# Reshaping a nanobody's interface with a HicB family protein

A tyrosine set in a helix, between an aspartate and a nearby leucine, marked this site on a bacterial HicB family protein. The site extended from that helix across a loop to a neighbouring strand, and the binder was a 117-residue nanobody. Nothing was tested at the bench, so all structures and effects on binding are computed predictions.

Target sequence: MTTMLEYKGYLGSVDFSDEDEVFHGRLEFIRDLVTYEGTDARSLKQAFHEAVDDYLALCAEQGRTPDEPLKGSFNVRPGPDLHRRAMLFARRRGLNLNTVVSDALREYLDQKDRVAH

Starting nanobody: QVQLVESGGGLVQAGDSLRLSCAASGRTHLIYEIGWFRQAPGKERERVASIRRDDGSTDYADSVKGRFTISRDNAKRTLYLQMNTLKPEDTAVYYCAALLIDDYYYWGQGTQVTVSS

Numbering is sequential along each chain and follows no antibody scheme. In the starting model, the nanobody's CDR1 laid L30 against target V34, D54, Y55 and L58, while H29 paired its backbone with target T35 and R27 formed a salt bridge with target E61. CDR2 met the region around target L33, and CDR3 reached target Y55 and L58. Each step was compared with the parent sequence, meaning the best design up to that point. All swaps were in the nanobody.

## Step 1: L30R

The thing to know about L30R is that it was predicted to weaken binding sharply. The leucine had nestled among target V34, D54, Y55 and L58, whereas the arginine variant could not be placed reliably. A long, charged side chain probably suited this largely nonpolar patch poorly, and the parent sequence stayed.

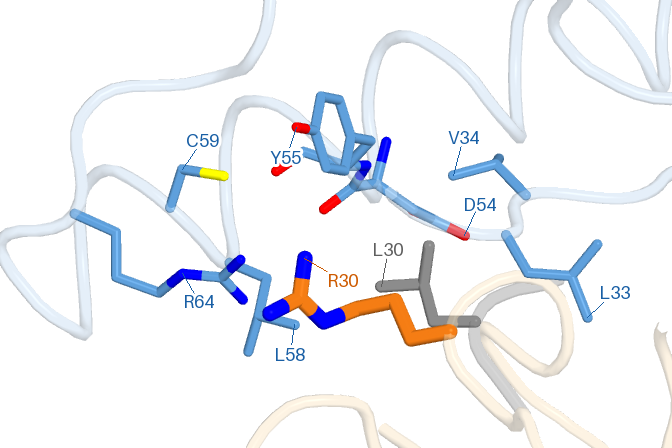
L30R laid onto the parent's pose near target V34, Y55 and L58, with the old side chain gray, the new one orange and target residues blue. These views use one predicted model apiece and draw its polar contacts as dashes; the discussion ignores those that don't recur across predictions.

## Step 2: Y32I and R53I

With Y32I and R53I, the predicted binding outlook was positive. Position 32 in CDR1 kept its contact with target L33. Position 53 in CDR2 gave up a hydrogen bond to target T35 and a salt bridge with target E37, and leaned on L33 too. Nonpolar cover for that leucine may have outweighed the lost polar bonds, though neither swap was isolated. Both were carried forward.

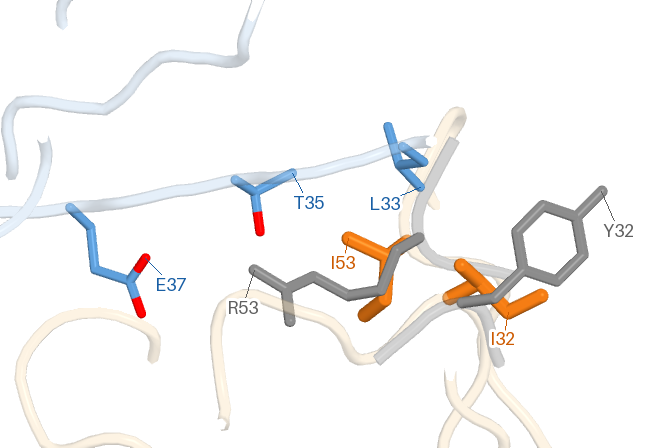
Y32I and R53I beside target L33, T35 and E37.

## Step 3: R27M

The modelled interface after R27M was plausibly much less stable. Arginine had lain along target D54 and paired with target E61, and no dependable pose emerged with methionine. The new side chain was long and flexible but uncharged, suggesting that the salt bridge mattered. R27 was retained.

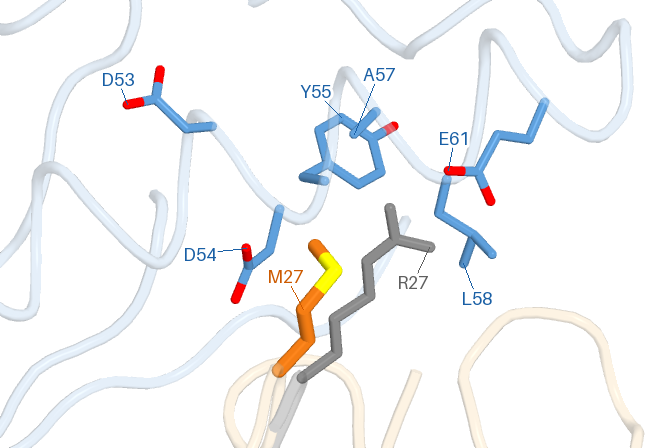
R27M laid onto the parent's pose near target D54, A57, L58 and E61.

## Step 4: L30D and I53R

Together, L30D and I53R were predicted to weaken the interaction greatly. Charges replaced the leucine facing target Y55 and L58 and the isoleucine facing target L33, and the binding geometry became uncertain. Either loss of nonpolar contact could have been responsible, and neither swap was kept.

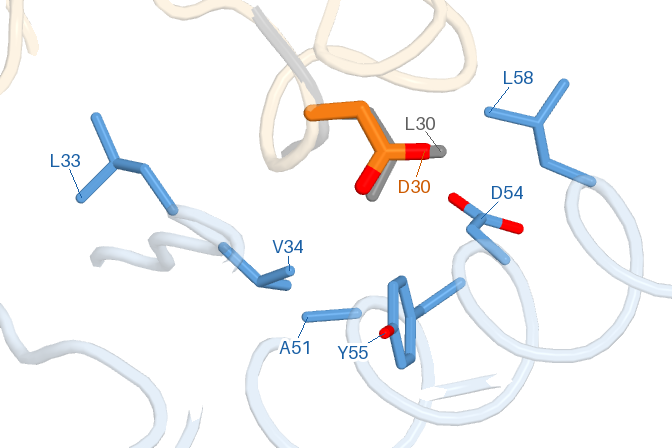
L30D laid onto the parent's pose among target V34, D54, Y55 and L58.

## Step 5: L30A and I32P

The computed outlook for L30A with I32P was strongly negative. No convincing complex emerged, so the parent sequence stood. Alanine was probably too short to fill the space by target V34 and Y55, while proline, replacing a contact with target L33, may have distorted CDR1.

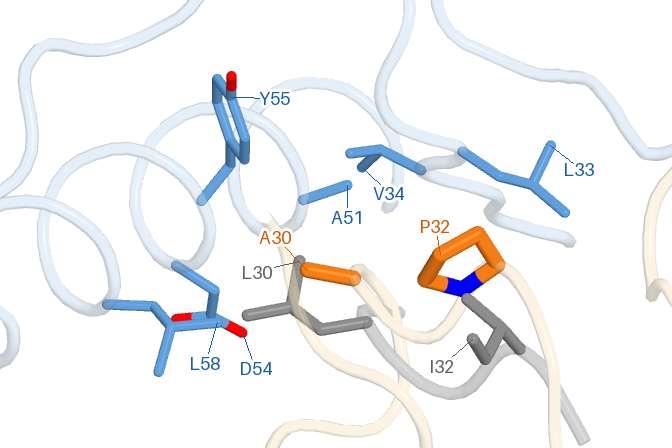
L30A and I32P with target L33, V34, Y55 and L58.

## Step 6: I31R and I101L

After I31R and I101L, the interface was expected to be far less stable. Binder I31 had only grazed target L33, whereas I101 had rested on target Y55 and L58 and made a backbone hydrogen bond with target R64. The variant had no trustworthy pose to show which swap did the damage, and both were dropped.

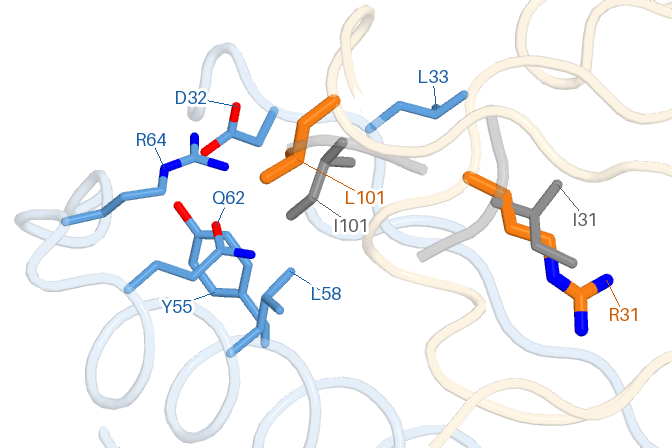
I31R and I101L laid onto the parent's pose near target L33, Y55, L58 and R64.

## Step 7: R27F

The main point about R27F is that it greatly weakened predicted binding. An aromatic ring offered bulk but could not replace the salt bridge to target E61, and the nanobody's placement became unreliable. As with methionine, a nonpolar group seemed a poor match for this acidic stretch of helix. Arginine stayed.

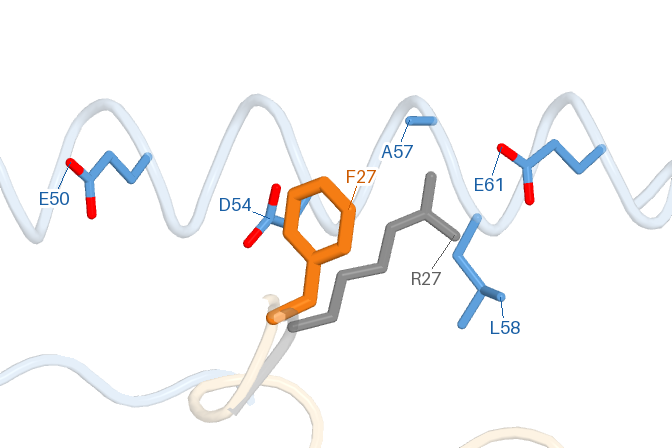
R27F laid onto the parent's pose beside target D54, A57 and E61.

## Step 8: L30M and I101L

For L30M with I101L, the predicted outlook was negative. M30 still met target V34, D54, Y55 and L58, and L101 preserved the contacts with target Y55, L58 and R64. The unchanged partners did not explain the decline, although side-chain shape at either position may have mattered. The parent sequence was kept.

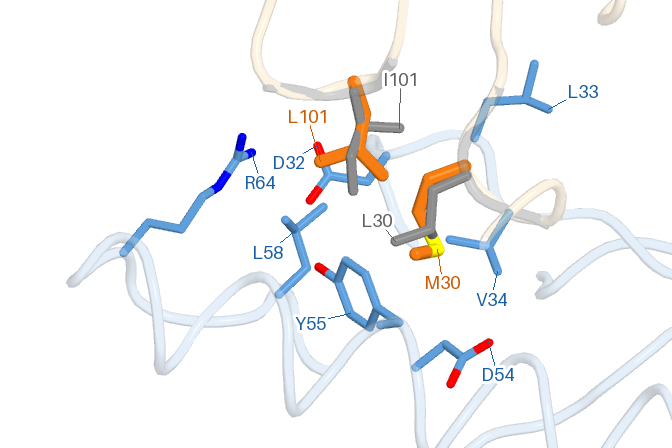
L30M and I101L against target V34, Y55, L58 and R64.

## Step 9: G56R and Y105W

The modelled interface after G56R and Y105W was plausibly more stable. Glycine had made no lasting contact, while the new CDR2 arginine just brushed target D20. Position 105 in CDR3 had no steady partner before or after. Attraction to the aspartate may have helped, but an indirect contribution from tryptophan could not be excluded. Both swaps entered the parent sequence.

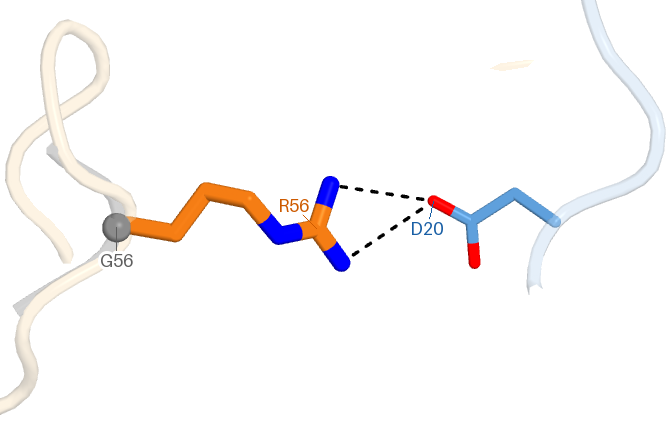
G56R near target D20.

## Step 10: L30D

On its own, L30D was predicted to weaken the interaction severely. It left no credible pose, showing that this half of step 4 was enough for a large loss. A carboxylate would probably be costly to bury against target V34 and L58, and could also repel target D54. Leucine remained.

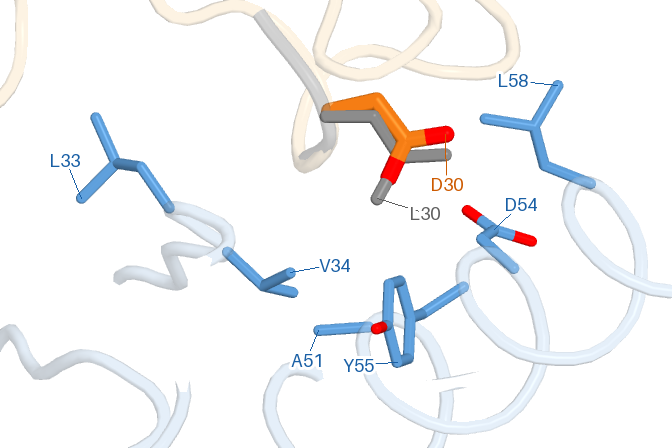
L30D laid onto the parent's pose near target V34, D54, Y55 and L58.

## Step 11: I53W and D54H

The computed binding outlook for I53W with D54H was unfavorable. Position 53 left target L33 to lie against target T35 and hydrogen-bond to it. Binder position 54 still touched L33, and binder D102 gained contact with target L58. These gains may not have repaid the loss of the isoleucine's fit or the aspartate's charge. Neither swap was adopted.

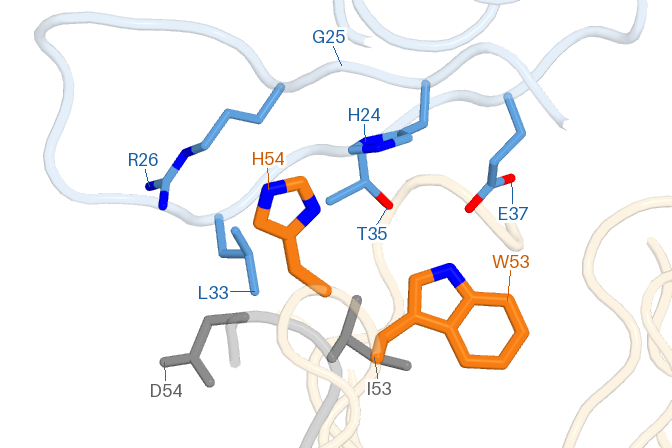
I53W and D54H beside target R26, L33, T35 and E37.

## Step 12: R27S and L30Y

With R27S and L30Y, the predicted interface was much less stable. Binder R27 had spanned target D54, A57 and E61, with L30 in the adjoining nonpolar patch. Shortening one and enlarging the other may have disrupted both holds on the helix, but the variant could not be positioned with confidence. It was set aside.

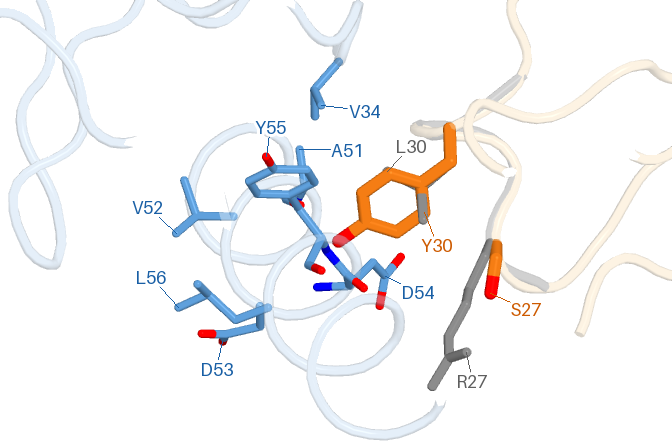
R27S and L30Y laid onto the parent's pose near target V34, D54 and Y55.

## Step 13: L30Y

The thing to know about L30Y alone is that it also caused a large drop in predicted binding. Even with R27 present, no reliable arrangement emerged. The space bounded by target V34, D54, Y55 and L58 was probably too tight for a rigid ring with a polar tip. The parent sequence was unchanged.

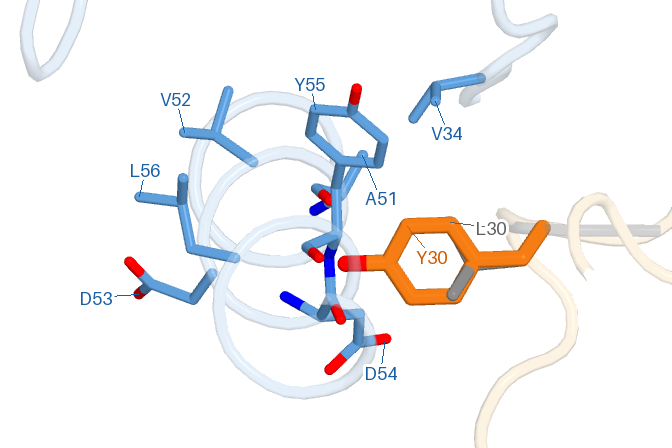
L30Y laid onto the parent's pose among target V34, A51, D54 and Y55.

## Step 14: I32R

The predicted outlook for I32R was roughly neutral. Arginine touched target L33 as isoleucine had, perhaps using its hydrocarbon stem while its charge stayed in solvent. With no clear gain, I32 was retained.

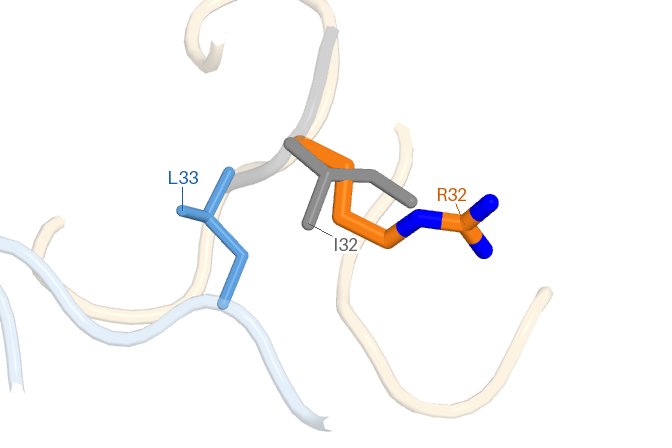
I32R beside target L33.

## Step 15: H29R and R56K

After H29R and R56K, the modelled interface was plausibly less stable. R29 kept the backbone pairing with target T35 and formed salt bridges with target E50 and D54, but lost the histidine's additional hydrogen bond to the T35 backbone. K56 lost the light contact with target D20, which bonded to framework N74 instead. The compact histidine may have fitted better than the new charge pairs, though the swaps were not separated. Both were discarded.

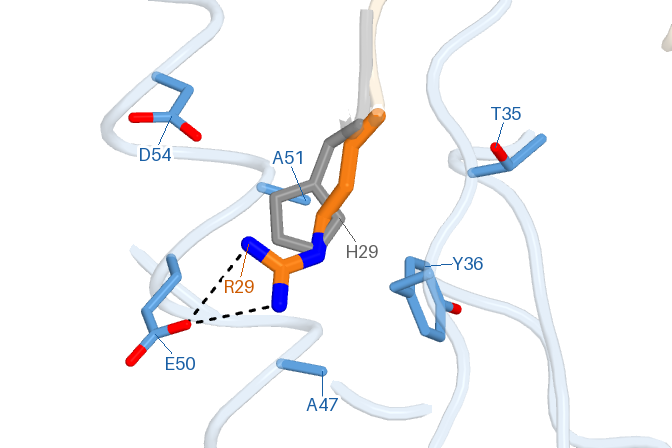
H29R among target T35, Y36, E50 and D54.

## Step 16: I31K and I53G

I31K with I53G was predicted to weaken the interaction greatly. The nanobody took a different pose, in which K31 formed a salt bridge with target D15 and G53 had no steady partner. Both isoleucines had met target L33, though I31 only faintly. The new charge pair apparently could not replace the earlier arrangement, and the parent sequence stood.

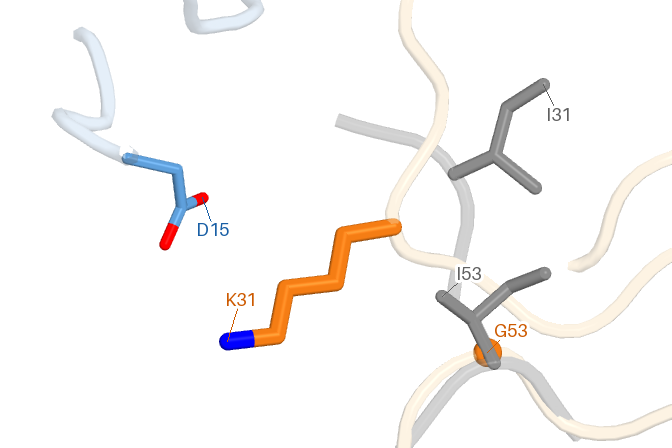
I31K and I53G with target D15, the old binder laid onto the new pose.

## Step 17: R27F and I101Y

For R27F with I101Y, the computed outlook was strongly negative. Aromatic rings replaced the partner of target E61 and the isoleucine against target Y55 and L58, leaving the pose unresolved. R27F had already been damaging alone, so this said little about tyrosine at position 101. Neither was kept.

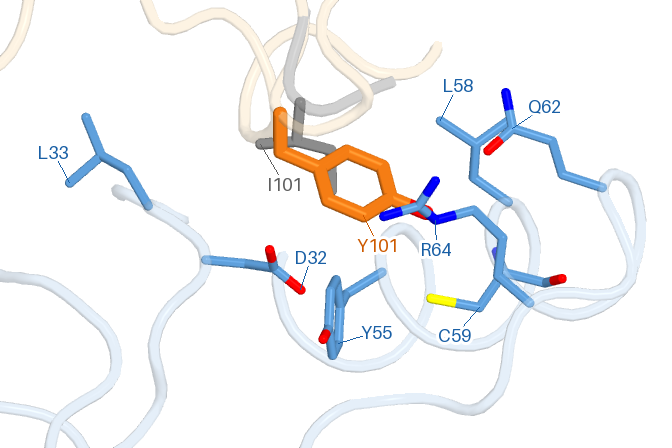
I101Y near target Y55, L58, Q62 and R64.

## Step 18: L99R

The interface after L99R was predicted to be more stable. Neither residue at this CDR3 position made a persistent contact with the target, so direct contacts did not explain the gain. A change in loop conformation or longer-range attraction to the acidic site was possible. R99 was carried forward.

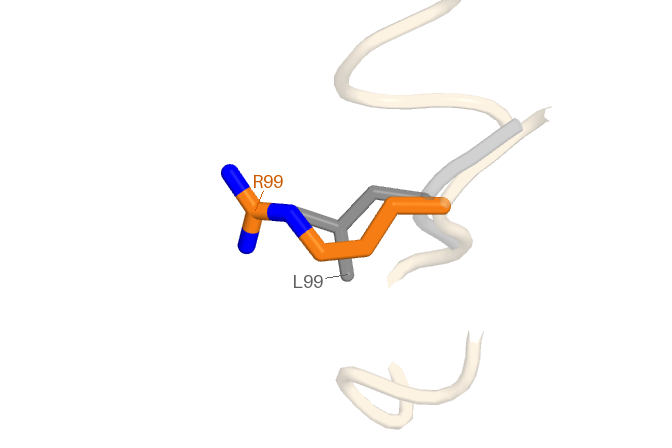
L99R, with no target residue close enough to be drawn.

## Step 19: R27S and D102I

R27S with D102I weakened the predicted interaction. Serine hydrogen-bonded to target D54 but gave up the salt bridge with target E61 and the contacts with A57 and L58. I102 touched target L58 and Q62 without the aspartate's hydrogen bond to Q62, and binder I101 lost its backbone bond with target R64. Those losses probably outweighed the new contacts, and the swaps were dropped.

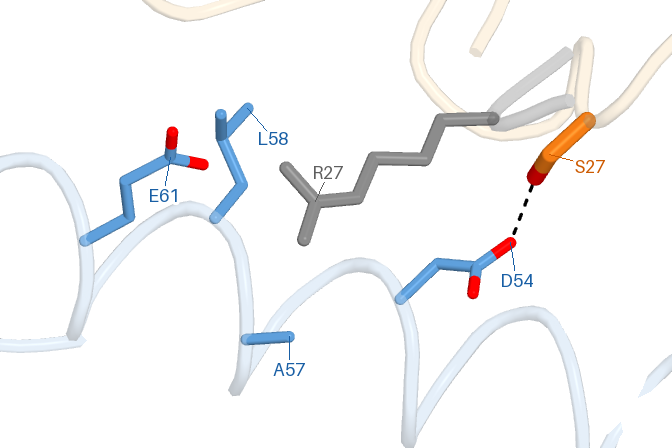
R27S beside target D54, A57, L58 and E61.

## The design with Y32I, R53I, G56R, L99R and Y105W

The best design came from step 18. Its predicted binding was far better than that of the starting nanobody, and its interface was modelled with confidence.

Final nanobody: QVQLVESGGGLVQAGDSLRLSCAASGRTHLIIEIGWFRQAPGKERERVASIRIDDRSTDYADSVKGRFTISRDNAKRTLYLQMNTLKPEDTAVYYCAARLIDDYWYWGQGTQVTVSS

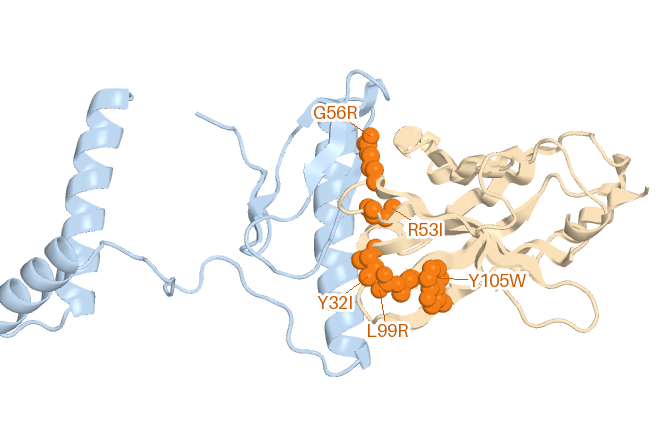
The whole final complex, with the target pale blue, the binder pale orange and side chains that differ from the start as orange spheres.

## What this target wants from a binder

The predictions favored keeping the CDR1 core: arginine at 27 to reach target E61, histidine at 29 to bond with the backbone of target T35, and leucine at 30 to fit among target V34, D54, Y55 and L58. In CDR3, they favored I101 against the same helix and D102 bonded to target Q62. The evidence was firmest for positions 27 and 30, since the others were changed only in pairs.

Around that core, the preferred design covered target L33 with isoleucines at 32 and 53, although 32 also tolerated arginine. It engaged target D20 through a salt bridge from R56 and a hydrogen bond from N74. R99 was favored without a steady contact, while the separate value of W105 remained unknown.

The predictions argued against nonpolar replacements at 27 and against charged or aromatic side chains at 30. Pairs of swaps that shrank position 30 or put a positive charge at 31 also fared badly. Several variants gained a salt bridge or hydrogen bond and still lost predicted binding, so a new polar contact is best weighed against the fit it displaces.